# Fitting a nanobody to a thioredoxin-like fold

How does a binder grip a surface where hydrophobic side chains lie among charges of both signs? Covering the nonpolar parts releases water, but any polar group buried along the way needs a new partner. That is the problem posed by this site, made largely of loops, on a thioredoxin-like fold domain-containing protein from unclassified Candidatus Peregrinibacteria. Our binder is a 126-residue nanobody. Every structure and every effect on binding described here comes from computation, not from experiment.

Target sequence: MTTFEVISADCPLCRTTLKTLRSAIEKRGCGCKVVEHRCQGDECCEPAKSHDVKAVPTVIRDGKTVHVGKLTQQEAEALLPSR

Starting nanobody: QVQLQESGGGLVQAGGSLRLSCAASERTLSDYGVGWFRQGPGKEREFAAAISSDGDDTYYADSVKGRFTISRDNDKNTVYLQMNSLKPDDTAVYYCAAGKSDKDAGSIFSYAYDYWGQGTQVTVSS

This is the structural model for those sequences.
């Protein structure tokens, strides 16, 4: 139903962001989907271009940028849809 | 505005090391994430490494991971790229670039950077 996309360079902060978001989703039980888009700079990262993403990690919810940079557990929980 | 100057390039044998520096003329570099990009002969410019404005987060292209280390010294308004275990394929003009980041984030995307240095040549002989 709700889909999260994470624009990532497979960096430590990016991996932590994915882990934190997935943990919040599991705790909520929302059935949300998480898709990681790994980028190697400008090439082969069309999702970053289409959302005008300028930094990693960036979290996109249902086609809209909702967070840029370090993601705390509290922030991840706030990004989830209402119960 | 921010004016960037790279230094530390040169000729080195394969397996050797170089340290590149990117210095800004103003103290505002501490508000910027900094990236290193490189363009080899006959190639498009590609991302090499980046560091967040506070220095806590670093990003590397797969081709340089484990060999290159980016760091910053905000007191000197300078960012460094330590390049170890150099290979002929690392031969390129290396550019530093600076862009303002909204949070503890960096960018691997060239279009996210507003200010660019003139570049420094690194040549790695076999």
């Amino acid at each position: 139903m709700t889909t999260f996309e994470v624009i990532s360079a497979d960096c430590p902060l990016c991996r932590t962001t994915l882990k934190t978001l997935r943990s919040a989703i599991e705790k909520r039980g929302c059935g949300c989907k998480v898709v990681e888009h790994r980028c190697q700079g400008d090439e082969c990262c069309e999702p970053a271009k289409s959302h005008d993403v300028k930094a990693v990690p960036t979290v996109i919810r249902d086609g809209k940028t909702v967070h840029v940079g370090k993601l705390t557990q509290q922030e991840a929980e706030a990004l989830l849809p209402s119960r | 505005q921010v004016q960037l100057q790279e230094s530390g390039g040169g000729l080195v044998q394969a397996g050797g090391s170089l340290r590149l520096s990117c210095a800004a003329s103003e103290r505002t570099l501490s508000d910027y994430g900094v990236g290193w990009f490189r363009q080899g002969p006959g190639k498009e410019r590609e991302f090499a490494a980046a560091i967040s404005s506070d220095g806590d987060d670093t990003y590397y292209a797969d081709s340089v991971k484990g060999r290159f280390t980016i760091s910053r010294d905000n007191d000197k308004n300078t960012v460094y790229l330590q390049m170890n275990s150099l290979k002929p394929d690392d031969t390129a003009v290396y550019y530093c670039a600076a862009g303002k980041s909204d949070k503890d984030a960096g960018s691997i995307f060239s279009y996210a950077y507003d200010y660019w240095g003139q570049g420094t040549q690194v040549t790695v002989s076999s």

Numbering runs sequentially along each chain and follows no antibody scheme. At the start, the binder's CDR3 loop makes most of the contacts, with F109 lying against target C39, G41, C45, A48, V53, K54 and V56. CDR2 reaches target C11, L13 and V56. All mutations are in the binder, and each trial is made on the running best and compared with it.

## CDR3 and the neighbouring CDR2

Trial 1. Does A105L, in CDR3, improve predicted binding to the target?

Result: No, it is roughly neutral. The alanine only grazes target A55, V56, V68 and G69. Leucine settles against A55, and binder D102 gains contact with target V68, but binder G106 loses its backbone hydrogen bond to target V56. The gains and the loss may cancel. The starting design remains the running best.

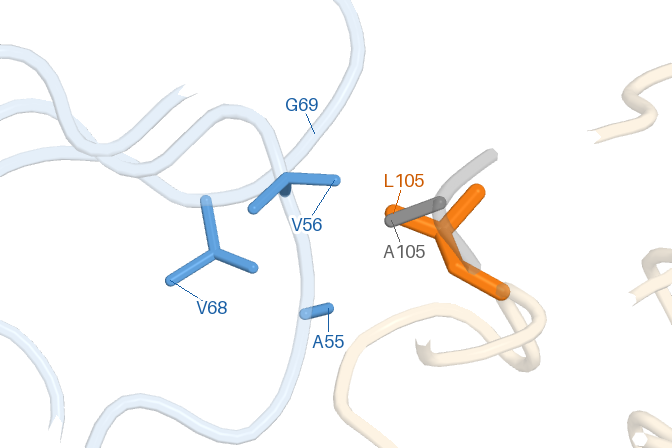
A105L beside target A55, V56, V68 and G69, with the old side chain in gray, the new one in orange and target residues in blue. The close-ups each come from a single predicted structure, whose polar contacts are dashed; the text counts only contacts that most of the models share.

Trial 2. Is Y111R, in CDR3, expected to increase affinity?

Result: Yes, an increase is expected. Tyrosine rests on target V53 and K54 and hydrogen-bonds to the V53 backbone. Arginine keeps that bond, adds one to the backbone of A48, and forms salt bridges with target D42 and D52. Its long, positive side chain seems well matched to these acids and backbone oxygens. Binder I108 and F109 also gain packing on target V56 and A55, respectively. Y111R is carried forward.

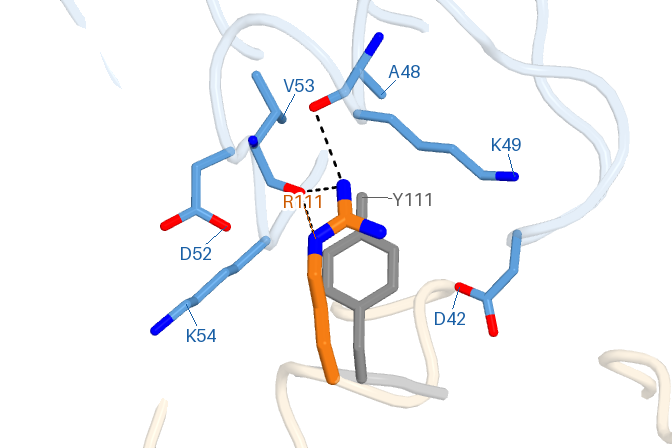
Y111R among target D42, A48, K49, D52, V53 and K54.

Trial 3. What happens to binding when CDR2 carries D57E?

Result: Predicted binding stays about level. In the running best, the aspartate only brushes target L13. Glutamate, a carbon longer, packs against it, but a charged tip presumably has little to offer a leucine. D57 stays.

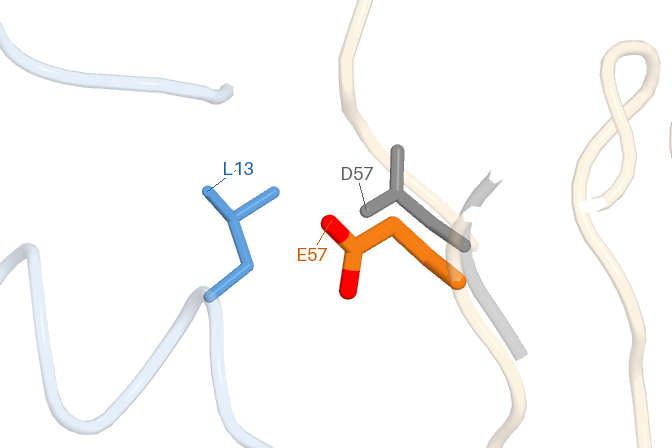
D57E next to target L13.

Trial 4. Does A105G, in CDR3, reduce predicted affinity?

Result: Yes, sharply. Alanine makes only light contact with target L13, A55, V56, V68 and G69, yet with glycine the model cannot place the binder reliably. Since leucine is tolerated here, the likely problem is having no side chain at all, which lets the backbone move more freely. A105 is kept.

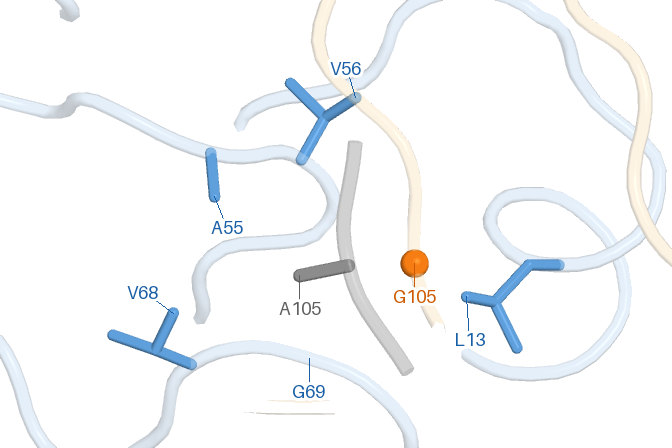
A105G near target L13, A55, V56, V68 and G69.

Trial 5. In which direction do A105N and G106R, together in CDR3, push binding?

Result: Downward, by prediction. Asparagine trades the alanine's light contacts for equally faint ones with target K54 and A55. Arginine preserves the glycine's backbone hydrogen bond to target V56 but adds nothing, and binder D104 loses its backbone bond to target K70. That loss may matter, though we cannot assign it to either mutation. Neither is kept.

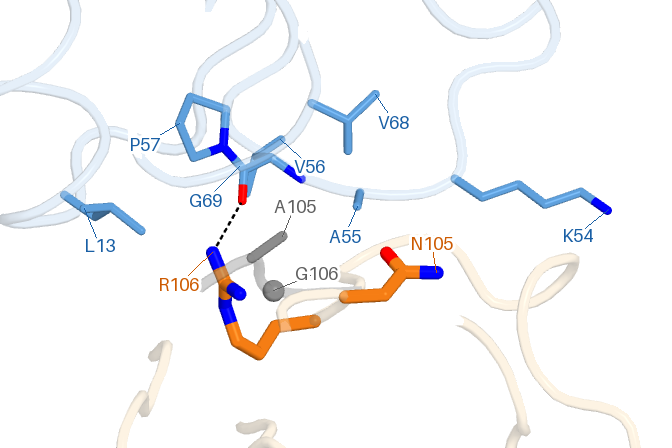
A105N and G106R with target L13, K54, A55, V56, P57, V68 and G69.

## CDR3 positions 108 to 112

Trial 6. Do R111V and A112K improve predicted binding?

Result: No, they make it far worse, and no dependable pose emerges. Valine cannot supply the arginine's salt bridges to target D42 and D52, or its side-chain hydrogen bonding. Lysine puts a positive charge where alanine rests on target K54, which is also positive. Either change could be responsible, and both are dropped.

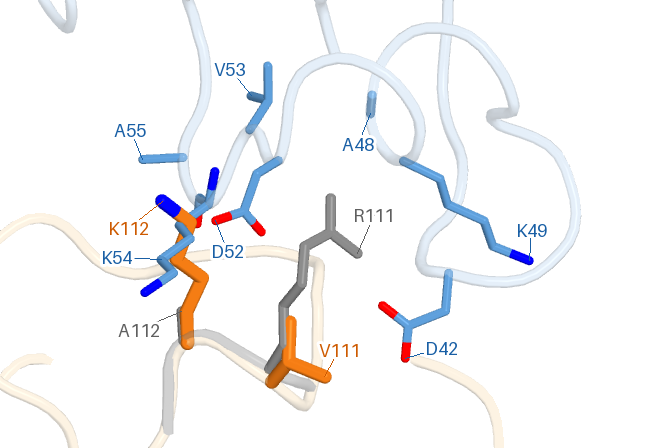
R111V and A112K, laid onto the earlier design's pose, with target D42, A48, K49, D52, V53, K54 and A55.

Trial 7. Is I108D expected to increase affinity?

Result: No; a large decrease is expected. Isoleucine covers target A9, C39, G41 and V56, a mostly nonpolar patch, and the aspartate variant has no convincing bound position. A carboxylate there would probably have to shed water without finding a partner, and target D42 nearby could repel it. I108 stays.

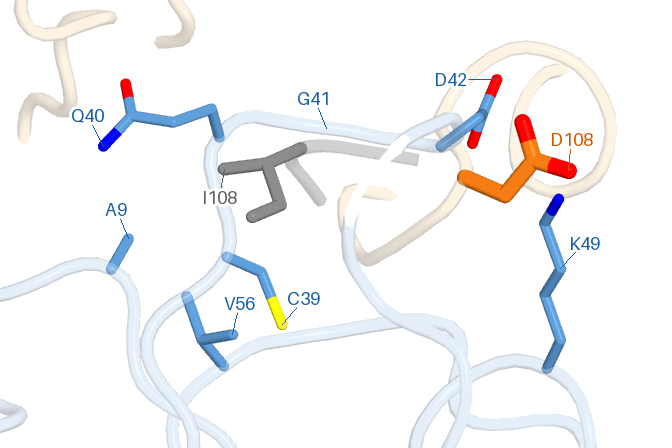
I108D, laid onto the earlier design's pose, with target A9, C39, Q40, G41, D42, K49 and V56.

Trial 8. What happens to binding when the binder carries A112L?

Result: Predicted binding deteriorates greatly. Alanine fits against target K54, whereas leucine leaves the placement of the binder uncertain. Leucine brings no charge, so crowding is a plausible cause, and it could also apply to the lysine tried here earlier. The alanine is retained.

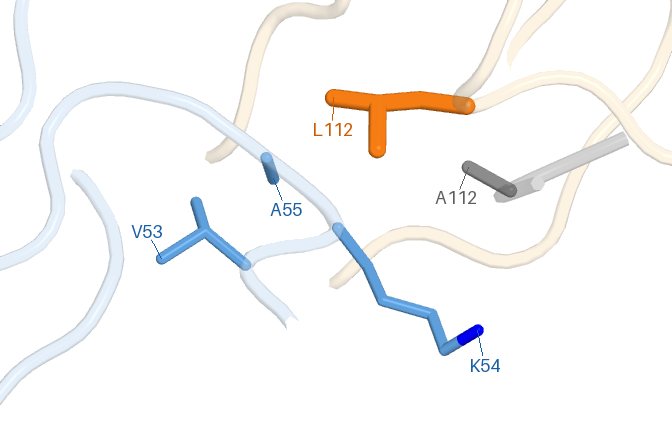
A112L beside target V53, K54 and A55.

## Around the target's V68 and L13

Trial 9. Does D102R, in CDR3, reduce predicted affinity?

Result: No, it raises it. Aspartate scarcely reaches target V68, while arginine lies against it and hydrogen-bonds to its backbone. The benefit plausibly comes from greater reach and from a side chain that can donate a hydrogen bond to a carbonyl. D102R joins the running best.

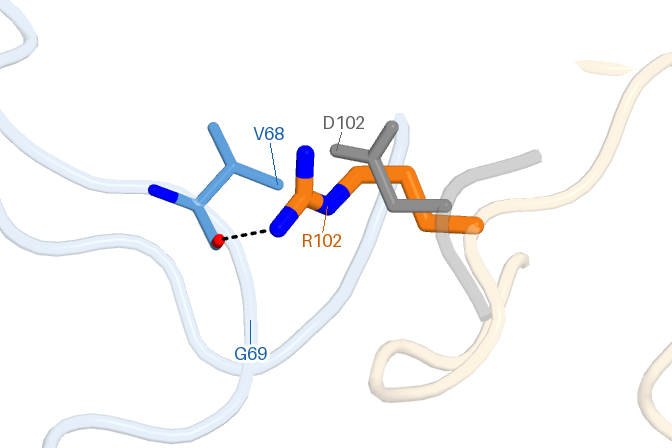
D102R with target V68 and G69.

Trial 10. In which direction do S53R in CDR2 and G106L in CDR3 push binding?

Result: Upward, in the model. Binder position 53 has no lasting target contact as either serine or arginine. Leucine 106 keeps the backbone bond to target V56 and adds nonpolar packing on L13. Meanwhile binder Y59 shifts from target V56 toward A9, and framework D62 loses its packing and backbone bond with target Q40. The leucine offers the more visible explanation, but it is not tested alone. Both mutations are carried forward.

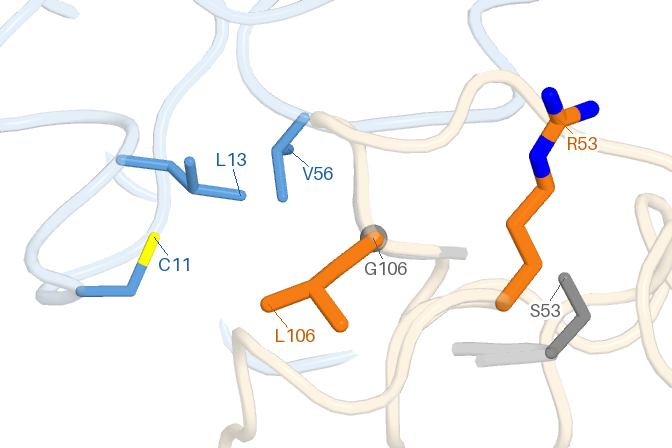
G106L and S53R, with target C11, L13 and V56.

Trial 11. Do L106F and I108A, both in CDR3, improve predicted binding?

Result: No, they make it much worse, leaving no trustworthy pose. Phenylalanine puts a rigid ring where leucine meets target L13. Alanine removes most of the side chain that now covers target C39, Q40 and G41. Crowding at one position, a gap at the other, or both could be the cause. The running best is unchanged.

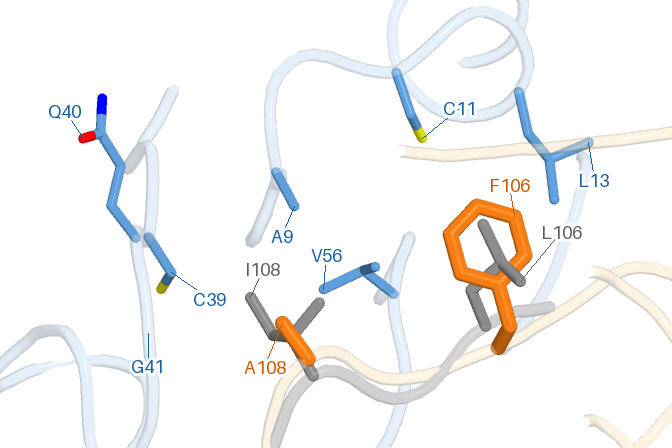
L106F and I108A with target A9, C11, L13, C39, Q40, G41 and V56.

Trial 12. Are D104N and A105G, in CDR3, expected to increase affinity?

Result: No; a steep decrease is expected. Aspartate 104 packs on target G69 and K70 and shares a backbone hydrogen bond with K70, whereas asparagine only skims them. Glycine 105 makes faint contacts, as alanine does. Binder R102 also loses packing on target V68, and I108 on Q40. A105G is predicted to be very damaging alone, so the asparagine need not be to blame. Neither is kept.

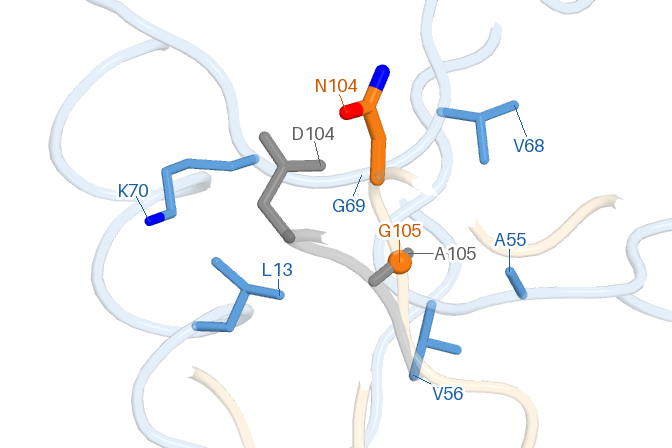
D104N and A105G near target L13, A55, V56, V68, G69 and K70.

Trial 13. What happens to binding when CDR3 carries D104Y?

Result: Predicted binding stays roughly level. Tyrosine gives up the packing on target G69 but keeps both the packing and the backbone bond with K70. This suggests that the negative charge at 104 is dispensable and that the backbone contact matters more. With no clear gain, D104 stays.

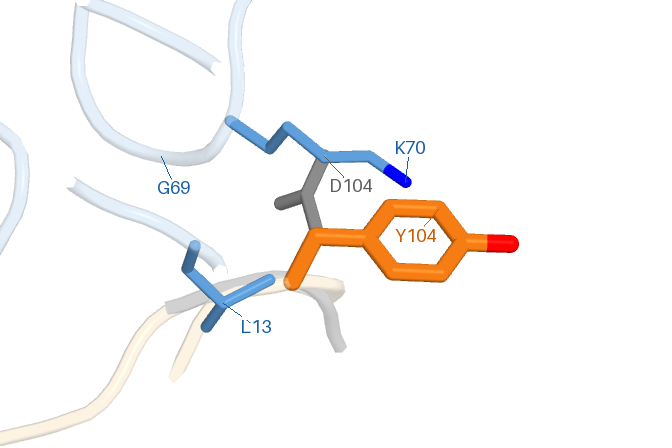
D104Y with target L13, G69 and K70.

## CDR2 and the middle of CDR3

Trial 14. Do D57Y in CDR2 and I108S in CDR3 reduce predicted affinity?

Result: Yes, greatly. Tyrosine packs on target L13, as aspartate does in the running best. Serine touches target G41 and hydrogen-bonds to its backbone, but abandons the isoleucine's contacts with C39 and Q40. Binder Y59 loses target C11, and binder F109 loses target G41 and V56. The pattern fits a need for nonpolar bulk at 108, although the tyrosine may contribute. Both are dropped.

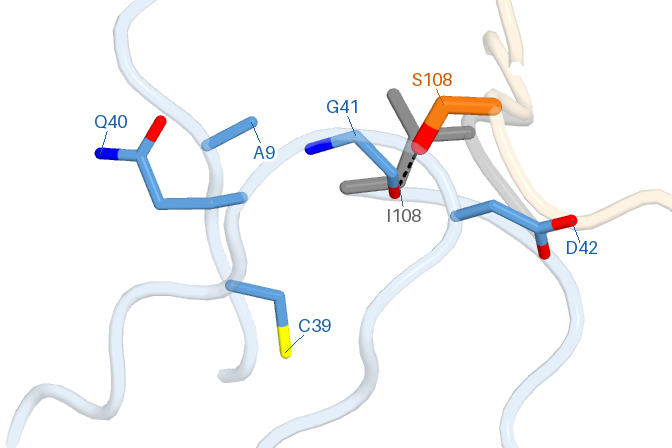
I108S with target A9, C39, Q40, G41 and D42.

Trial 15. In which direction does D57L, in CDR2, push binding?

Result: The prediction moves downward. Leucine might seem a natural partner for target L13, yet it hardly touches the residue that aspartate packs against. Binder L106 loses L13 too, while R111 regains a salt bridge to target D42 that had lapsed. Poorer coverage of L13 may explain the decline, but the contacts do not show why leucine causes it. D57 remains.

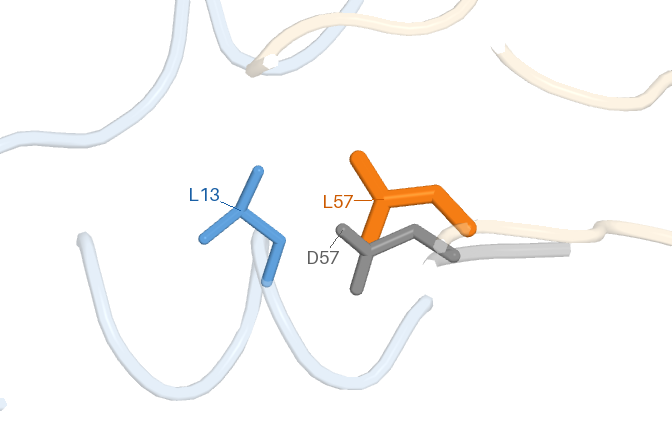
D57L beside target L13.

Trial 16. Do Y59I in CDR2 and S107L in CDR3 improve predicted binding?

Result: Yes. Isoleucine keeps the tyrosine's packing on target A9 and C11 but lets go of D10, which now forms a salt bridge with binder framework K65. Leucine exchanges the serine's hydrogen bond to the target K54 backbone for packing on A55. Binder L106 gains target C11, and I108 trades target Q40 for V56. Closer nonpolar packing and the new ion pair may both help, and the credit cannot be divided. Both mutations are kept.

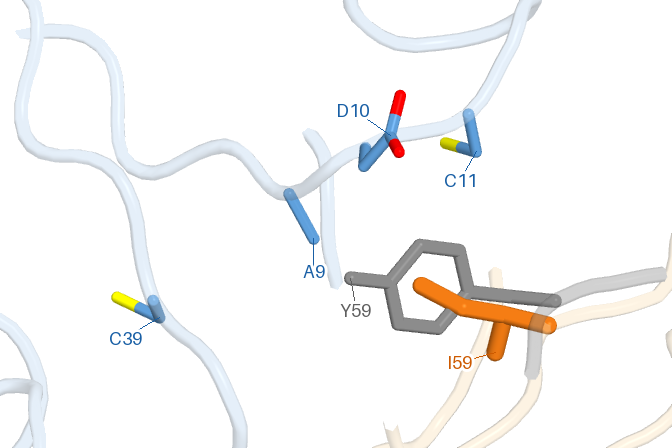
Y59I with target A9, D10, C11 and C39.

## The assembled interface

The design from trial 16 is the overall best, carrying S53R, Y59I, D102R, G106L, S107L and Y111R. It is predicted to bind far better than the starting nanobody, with a confidently modelled interface.

Final nanobody: QVQLQESGGGLVQAGGSLRLSCAASERTLSDYGVGWFRQGPGKEREFAAAISRDGDDTIYADSVKGRFTISRDNDKNTVYLQMNSLKPDDTAVYYCAAGKSRKDALLIFSRAYDYWGQGTQVTVSS

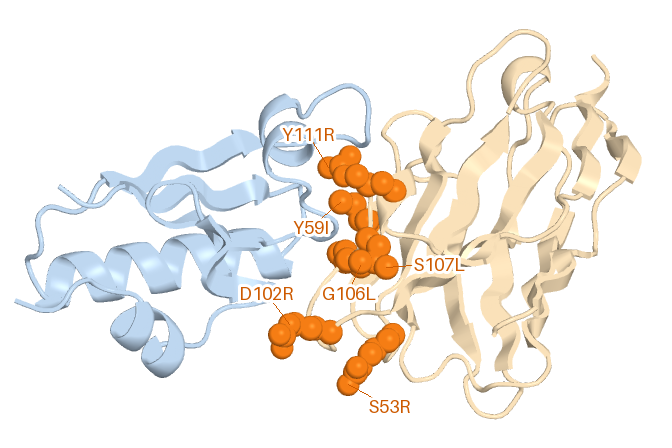
The whole final complex, with the target in pale blue, the binder in pale orange and the side chains that differ from the start as orange spheres.

So what does this target want? The predictions favor a nonpolar stretch in CDR3, with binder L106 on target C11 and L13, L107 on A55, I108 on C39 and V56, and F109 spanning C39 to V56. Binder I59 extends this cover to target A9 and C11. Of these, I59, L106 and L107 arrive in paired mutations and F109 is never varied, so their individual contributions remain uncertain.

Around that core, the predictions favor long, positive side chains at binder 111, facing target D52 and nearby backbone oxygens, and at 102, reaching target V68. The best design also pairs binder K65 with target D10 and binder S110 with target D42, and it holds backbone hydrogen bonds from binder 104 to target K70 and from binder 106 to target V56.

They argue against glycine at binder 105, bulk at 112, leucine at 57 and an acid at 108. Every variant that shrinks I108 or makes it polar fares badly in the model, so the favored side chain there is sizeable and hydrophobic.